The target is a phosphopantetheine-binding protein from Bacillales.

Target sequence: MNINVMDVLLEIIKKYYKQSSDIEINKNTKIKTLKFDSISFIRIIVEIEERLNIQFDDDFLLIEKYEILGDLEKYVLQKLNDSRT

Starting nanobody, numbered sequentially rather than by an antibody scheme: QVQLQESGGGLVQPGGSLRLSCAASGSTSNYYLMGWYRQAPGKQREPVAISLASAPPLYAEPVKGRFTISRDNAQNKVYLQMNSLKPEDTAVYYCWLYDRESGRSSWGQGTQVTVSS

The predicted pose of the binder on its target:
Amino acid sequence: MNINVMDVLLEIIKKYYKQSSDIEINKNTKIKTLKFDSISFIRIIVEIEERLNIQFDDDFLLIEKYEILGDLEKYVLQKLNDSRT
Amino acid sequence: QVQLQESGGGLVQPGGSLRLSCAASGSTSNYYLMGWYRQAPGKQREPVAISLASAPPLYAEPVKGRFTISRDNAQNKVYLQMNSLKPEDTAVYYCWLYDRESGRSSWGQGTQVTVSS
Repeated sequence: MNINVMDVLLEIIKKYYKQSSDIEINKNTKIKTLKFDSISFIRIIVEIEERLNIQFDDDFLLIEKYEILGDLEKYVLQKLNDSRT
Repeated sequence: QVQLQESGGGLVQPGGSLRLSCAASGSTSNYYLMGWYRQAPGKQREPVAISLASAPPLYAEPVKGRFTISRDNAQNKVYLQMNSLKPEDTAVYYCWLYDRESGRSSWGQGTQVTVSS
């Protein structure tokens, strides 16, 4: 099964993104510009875990672990690869 | 399946305190999150406090320093101590459990908290 992780992340993020903005959201987007606080970020991670059947390490539930959306994508790709064995 | 039962809501004056309790029953894995969300009239349900397994709890900014979440893992209960309550804390408070192994969320029925003079 081929999964486009960035497309999944964008779909989930758009559910919780409340700013009316013309900013394109892509892998280079700084997560801080989306204005999620740490507790709201848990909702996004929960949905990623549910959709992709992966489990984040506890320390990586914290928004501070990621600077840009591409960092989150790389981590999710790593967890997907780890679950394939 | 997990079932959640909240208690401890009620009417309280501004500056007062309430302690919410939530008991989980049924089967859970060893890896789950528990927490509290709230929904004020006409607003979307929002997270209030989440207990993490290996890290300090997370709190929404408006409740930091006033609310404290705690967990009794032996009894599968979570508590929310709410101090210095304000009218804007008025909402239905929902207990939430997320089983990280199954990827499933469970919600309680909610308990009303009303802060009014």

All structures and substitution effects here are inferred from computational predictions, not measured.

Candidate 1 changes binder leucine 33 to tyrosine, arginines 100 and 104 to glycine, and serine 105 to phenylalanine. Of these, only Arg100 is closely engaged: it forms salt bridges with target Glu49 and Asp58, hydrogen-bonds to Gln55 and the Phe56 backbone, and rests against Leu61. The predicted effect is strongly negative, so the starting nanobody remains the parent, the design to build on until a candidate improves on it. No reliable complex emerges, plausibly because the arginine's network is gone.

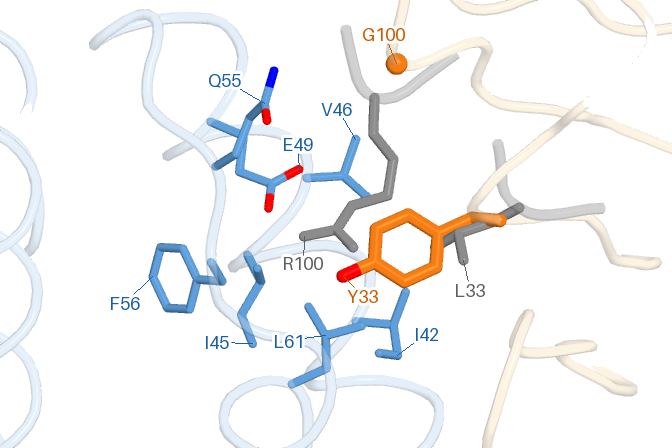
Arginine 100 to glycine and leucine 33 to tyrosine on the parent's pose, with old side chains gray, new ones orange, and target residues, including Ile42 and Glu49, blue. Throughout, dashed lines are the polar contacts of just the one model drawn; the discussion ignores those that don't recur across predictions.

Candidate 2 changes serine 54 to asparagine and leucine 58 to tyrosine. Binder Ser54 hydrogen-bonds to target Asp58, while binder Leu58 lies against target Ser38, Ile39 and Ile42. The pair is predicted to weaken binding. The binder's placement becomes uncertain; either larger side chain could be crowding the interface.

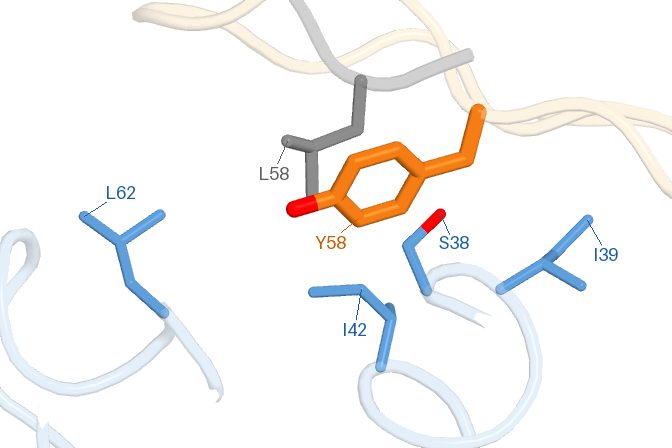
Leucine 58 to tyrosine, beside target Ser38, Ile39 and Ile42.

Candidate 3 takes leucine 58 to phenylalanine, tyrosine 98 to arginine, glutamate 101 to asparagine and serine 105 to leucine. Binder Leu58 covers the target's Ile39 patch, and Tyr98 in CDR3 meets target Val46, Glu49 and Glu50; the other two only graze the surface. Predicted binding is much weaker. There is no dependable pose, and lost tyrosine packing is just one possible cause.

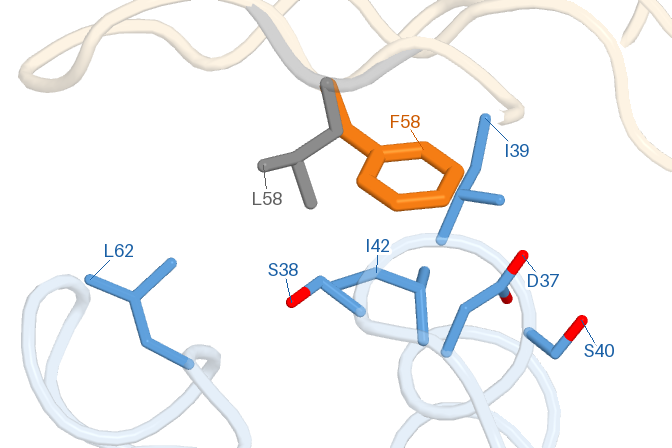
Leucine 58 to phenylalanine, overlaid on the parent's pose near target Ile39 and Ile42.

Candidate 4 changes alanine 55 to isoleucine in CDR2 and glycine 103 to arginine in CDR3. The alanine has no stable contact, and the glycine brushes target Glu50. The predicted effect is positive, and this becomes the parent. Binder Ile55 reaches target Leu62, while Arg103 lies along target Glu50 and Asn53, hydrogen-bonding to Asn53 and the Ile54 backbone. Both longer side chains seem to recruit unused surface, though their contributions cannot be separated.

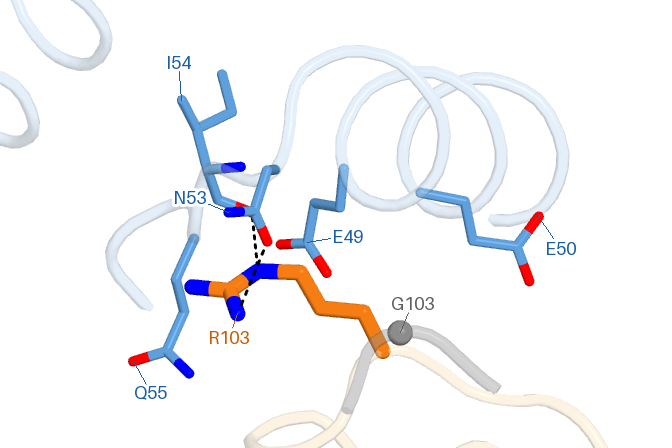
Glycine 103 to arginine, with target Glu50, Asn53 and Ile54.

Candidate 5 changes tyrosine 31 to aspartate in CDR1. The tyrosine leans on target Gln55 and Asp58, hydrogen-bonding to the latter. This substitution is predicted to weaken binding greatly. No convincing complex forms; repulsion from target Asp58 may be responsible, at least in this parent.

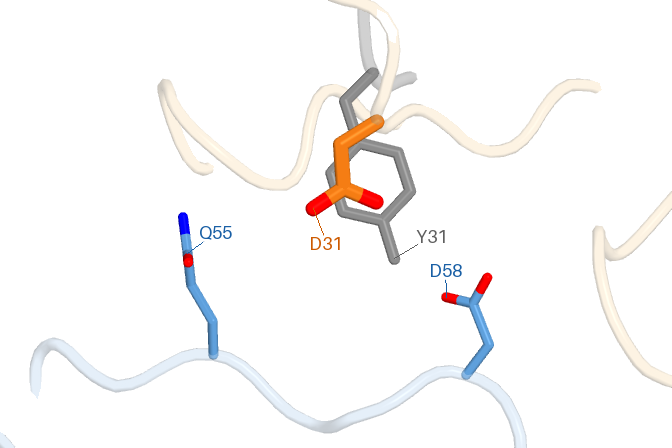
Tyrosine 31 to aspartate, near target Gln55 and Asp58.

Candidate 6 combines tyrosine 31 to threonine, isoleucine 50 to valine, tyrosine 98 to aspartate and glutamate 101 to aspartate. On the target, the first touches Gln55 and Asp58, the second Ile39 and Ile42, the third Val46, Glu49 and Glu50, and the fourth faintly Gln55. A large negative effect is predicted. The pose is unresolved, but replacing a ring with an acid beside two target glutamates is a likely liability.

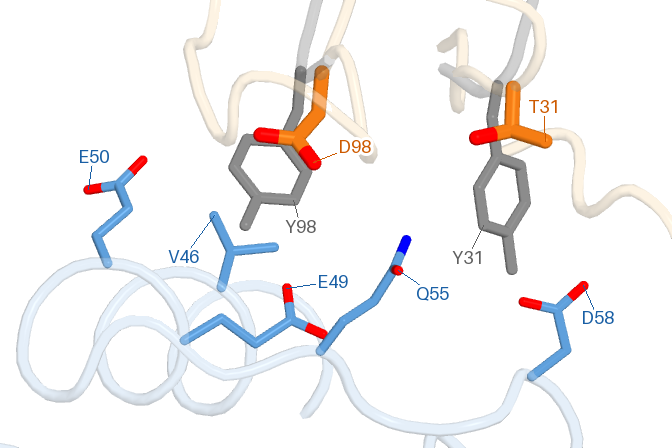
Tyrosine 98 to aspartate and tyrosine 31 to threonine, with target Glu49, Glu50 and Asp58.

Candidate 7 changes tyrosine 31 to arginine, leucine 52 to serine, glutamate 101 to arginine and serine 105 to histidine. Apart from the tyrosine's hold on target Gln55 and Asp58, their contacts are marginal. The predicted effect is about neutral, and the parent stays. Binder Arg31 gains a salt bridge to target Asp58, and His105 a hydrogen bond to target Glu50. Lost packing may offset these, as binder Leu58 leaves target Ile39 and binder Trp96 leaves target Val46.

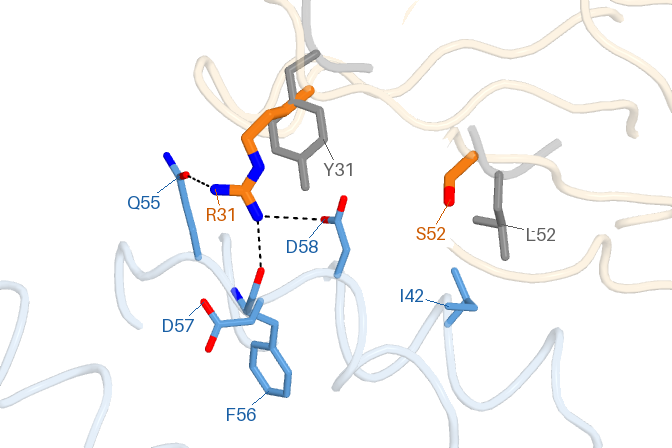
Tyrosine 31 to arginine and leucine 52 to serine, with target Ile42, Gln55 and Asp58.

Candidate 8 takes tyrosine 31 to proline, leucine 58 to tryptophan, tyrosine 98 to arginine and arginine 100 to serine. Their contacts span the site, from target Ile39 through Glu49 to Asp58. Binding is predicted to weaken sharply. The binder finds no settled position, probably because several anchors change together.

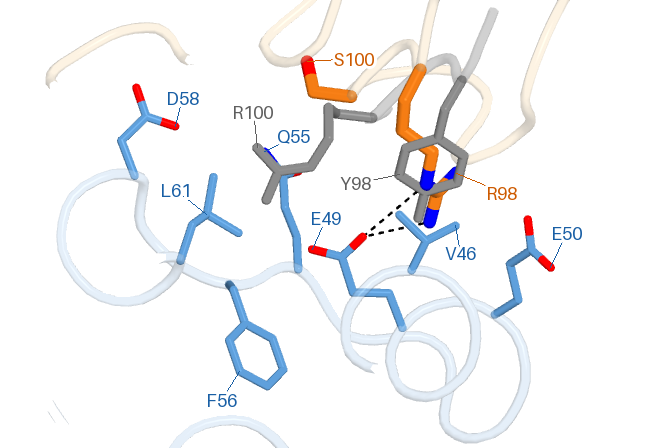
Tyrosine 98 to arginine and arginine 100 to serine, with target Val46, Glu49 and Asp58.

Candidate 9 changes only binder leucine 58 to aspartate, at the CDR2 position covering target Ser38, Ile39 and Ile42. The predicted effect is negative. The aspartate hydrogen-bonds to Ser38 and still meets Ile39, but loses Ile42. A polar bond apparently does not repay the cost of placing a charge on this hydrophobic patch.

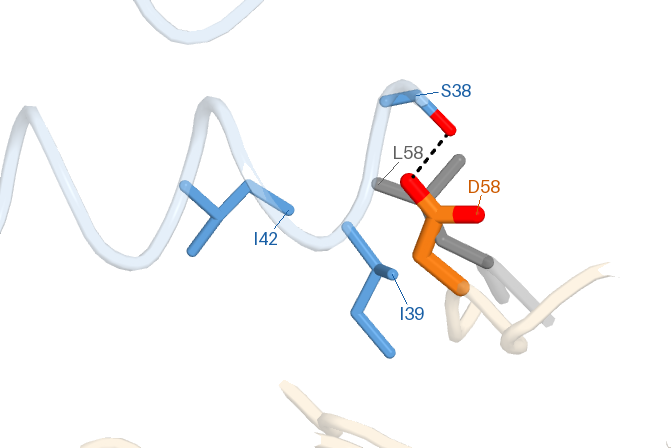
Leucine 58 to aspartate, against target Ser38, Ile39 and Ile42.

Candidate 10 changes arginine 100 to leucine, replacing the CDR3 residue that bridges target Glu49 and Asp58. This alone is predicted to weaken binding severely. No trustworthy pose remains. Leucine offers bulk but neither charge nor side-chain hydrogen bonds, which suggests that these are what the position needs.

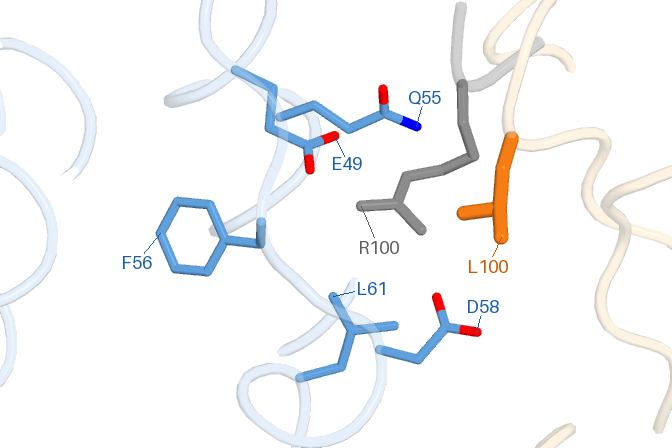
Arginine 100 to leucine, among target Glu49, Phe56 and Asp58.

Candidate 11 pairs leucine 58 to isoleucine with tyrosine 98 to aspartate. The leucine sits on the target's Ile39 patch, the tyrosine on target Val46 and Glu50 with a hydrogen bond to Glu49. The predicted effect is strongly negative. With docking uncertain, an acid facing acids is again the likelier culprit, though the isoleucine cannot be cleared.

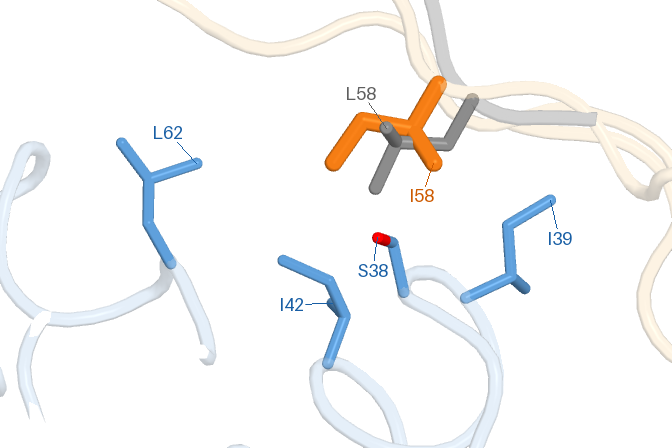
Leucine 58 to isoleucine, near target Ser38, Ile39 and Ile42.

Candidate 12 changes tyrosine 31 to serine, opposite target Gln55 and Asp58. Predicted binding is essentially unchanged, and the parent is kept. Serine hydrogen-bonds to Gln55, so the aromatic ring appears dispensable.

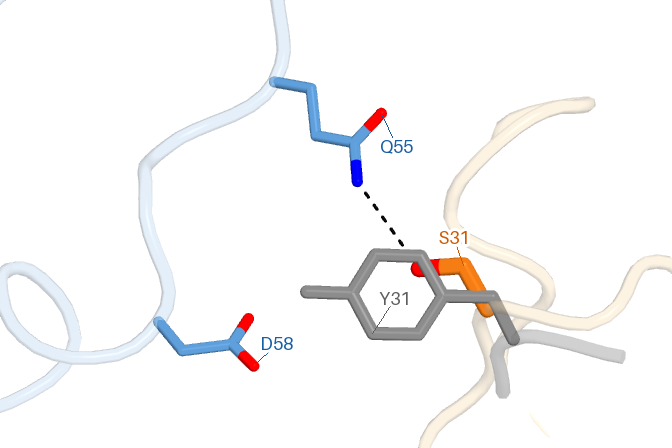
Tyrosine 31 to serine, beside target Gln55 and Asp58.

Candidate 13 changes leucine 33 to phenylalanine in CDR1, where the leucine hardly reaches target Ile42. The substitution is predicted to strengthen binding and is carried forward. Phe33 packs against target Ile42 and Leu61, which also gain contacts from binder Leu52 and Ile55, respectively. The ring probably fills a gap in a hydrophobic cluster.

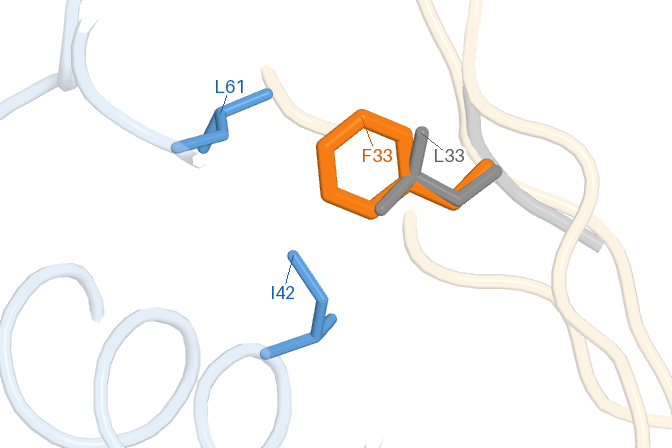
Leucine 33 to phenylalanine, with target Ile42 and Leu61.

Candidate 14 changes arginines 100 and 103 to serine. The former pairs with target Glu49 and Asp58; the latter lies along target Glu49, Glu50 and Asn53. Their predicted effect is heavily negative. Both serines hydrogen-bond to Glu49, but the salt bridges and the Asn53 bond vanish, presumably for lack of charge and reach.

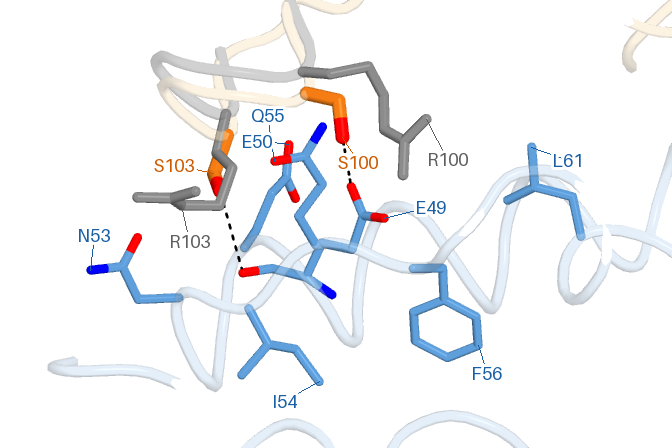
Arginines 100 and 103 to serine, with target Glu49, Glu50 and Asn53.

Candidate 15 takes serine 54 to arginine, leucine 58 to asparagine, arginine 100 to glycine and arginine 103 to asparagine. Their target partners include Asp58, Ile42, Glu49 and Asn53, respectively. The set is predicted to weaken binding greatly. It yields no credible pose, and losing binder Arg100 may be explanation enough.

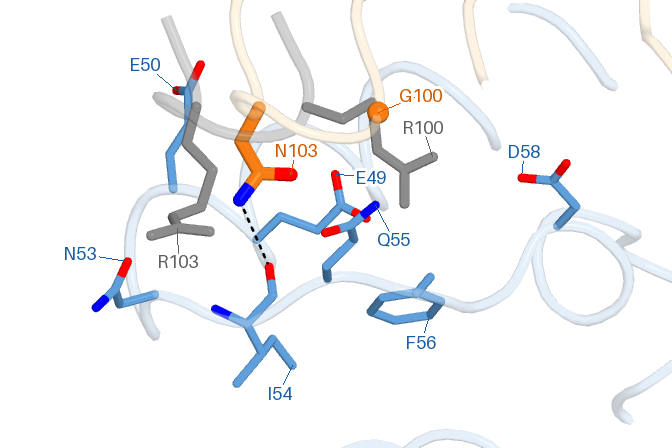
Arginine 100 to glycine and arginine 103 to asparagine, near target Glu49, Asn53 and Asp58.

Candidate 16 changes leucine 58 to alanine, over target Ser38, Ile39 and Ile42. Here the predicted effect is negative. Alanine keeps the first two contacts but misses Ile42, as binder Phe33 and Ile50 now do too. Leucine's length seems to help hold this cluster together.

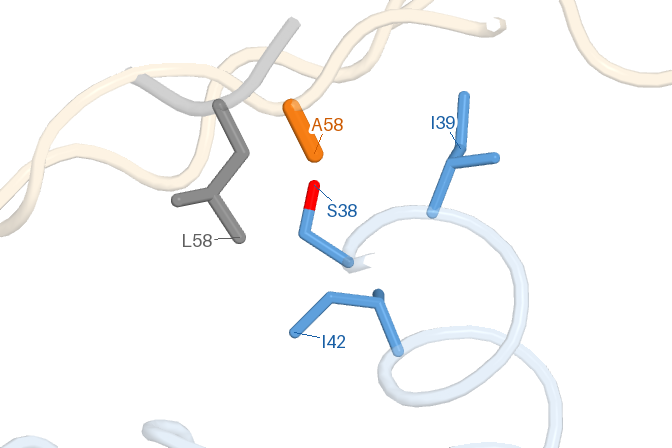
Leucine 58 to alanine, facing target Ser38, Ile39 and Ile42.

Candidate 17 changes tyrosine 31 to aspartate, serine 54 to alanine, glutamate 101 to arginine and serine 105 to glutamine. The first two hydrogen-bond to target Asp58; the others make only glancing contact. Together they are predicted to strengthen binding, giving a new parent. Binder Gln105 packs against target Val46 and hydrogen-bonds to Glu50, binder Ala54 rests on target Asp58, and binder Asp31 bonds to target Gln55. The contacts do not explain why Asp31, so costly in candidate 5, is tolerated here. Binder Arg101 has no steady partner but might offset its charge.

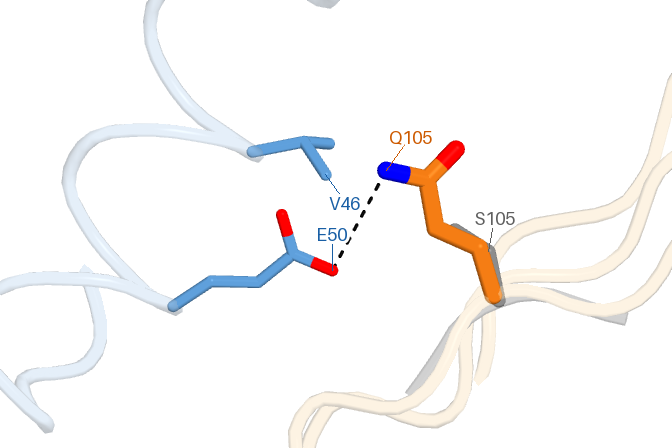
Serine 105 to glutamine, with target Val46 and Glu50.

Candidate 17 is the best design overall, with a confidently modelled interface and far stronger predicted binding than the start. It carries Asp31, Phe33, Ala54, Ile55, Arg101, Arg103 and Gln105.

Final sequence: QVQLQESGGGLVQPGGSLRLSCAASGSTSNDYFMGWYRQAPGKQREPVAISLAAIPPLYAEPVKGRFTISRDNAQNKVYLQMNSLKPEDTAVYYCWLYDRRSRRQSWGQGTQVTVSS

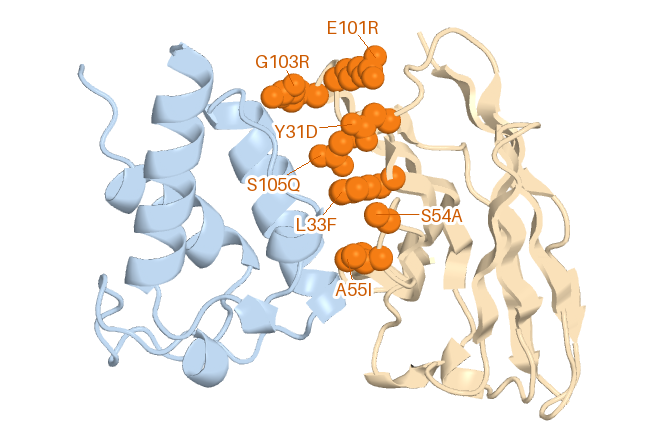
The final complex, with the target pale blue, the binder pale orange, and side chains that differ from the start as orange spheres.

The predictions favor a binder that serves both an acidic and a hydrophobic surface. For the acidic one, they favor arginine at binder position 100, bridging target Glu49 and Asp58, with Tyr98 alongside, although that tyrosine is never replaced alone. For target Ile39, Ile42 and Leu61, they favor substantial nonpolar side chains, especially binder Leu58 and Phe33. Binder Ile55, Arg103 and Gln105 extend the interface, but their support comes only from combined substitutions. Binder position 31 accepts a small polar residue, while aspartate there depends on context. The predictions argue against removing Arg100, putting a charge at position 98, or making position 58 small or acidic.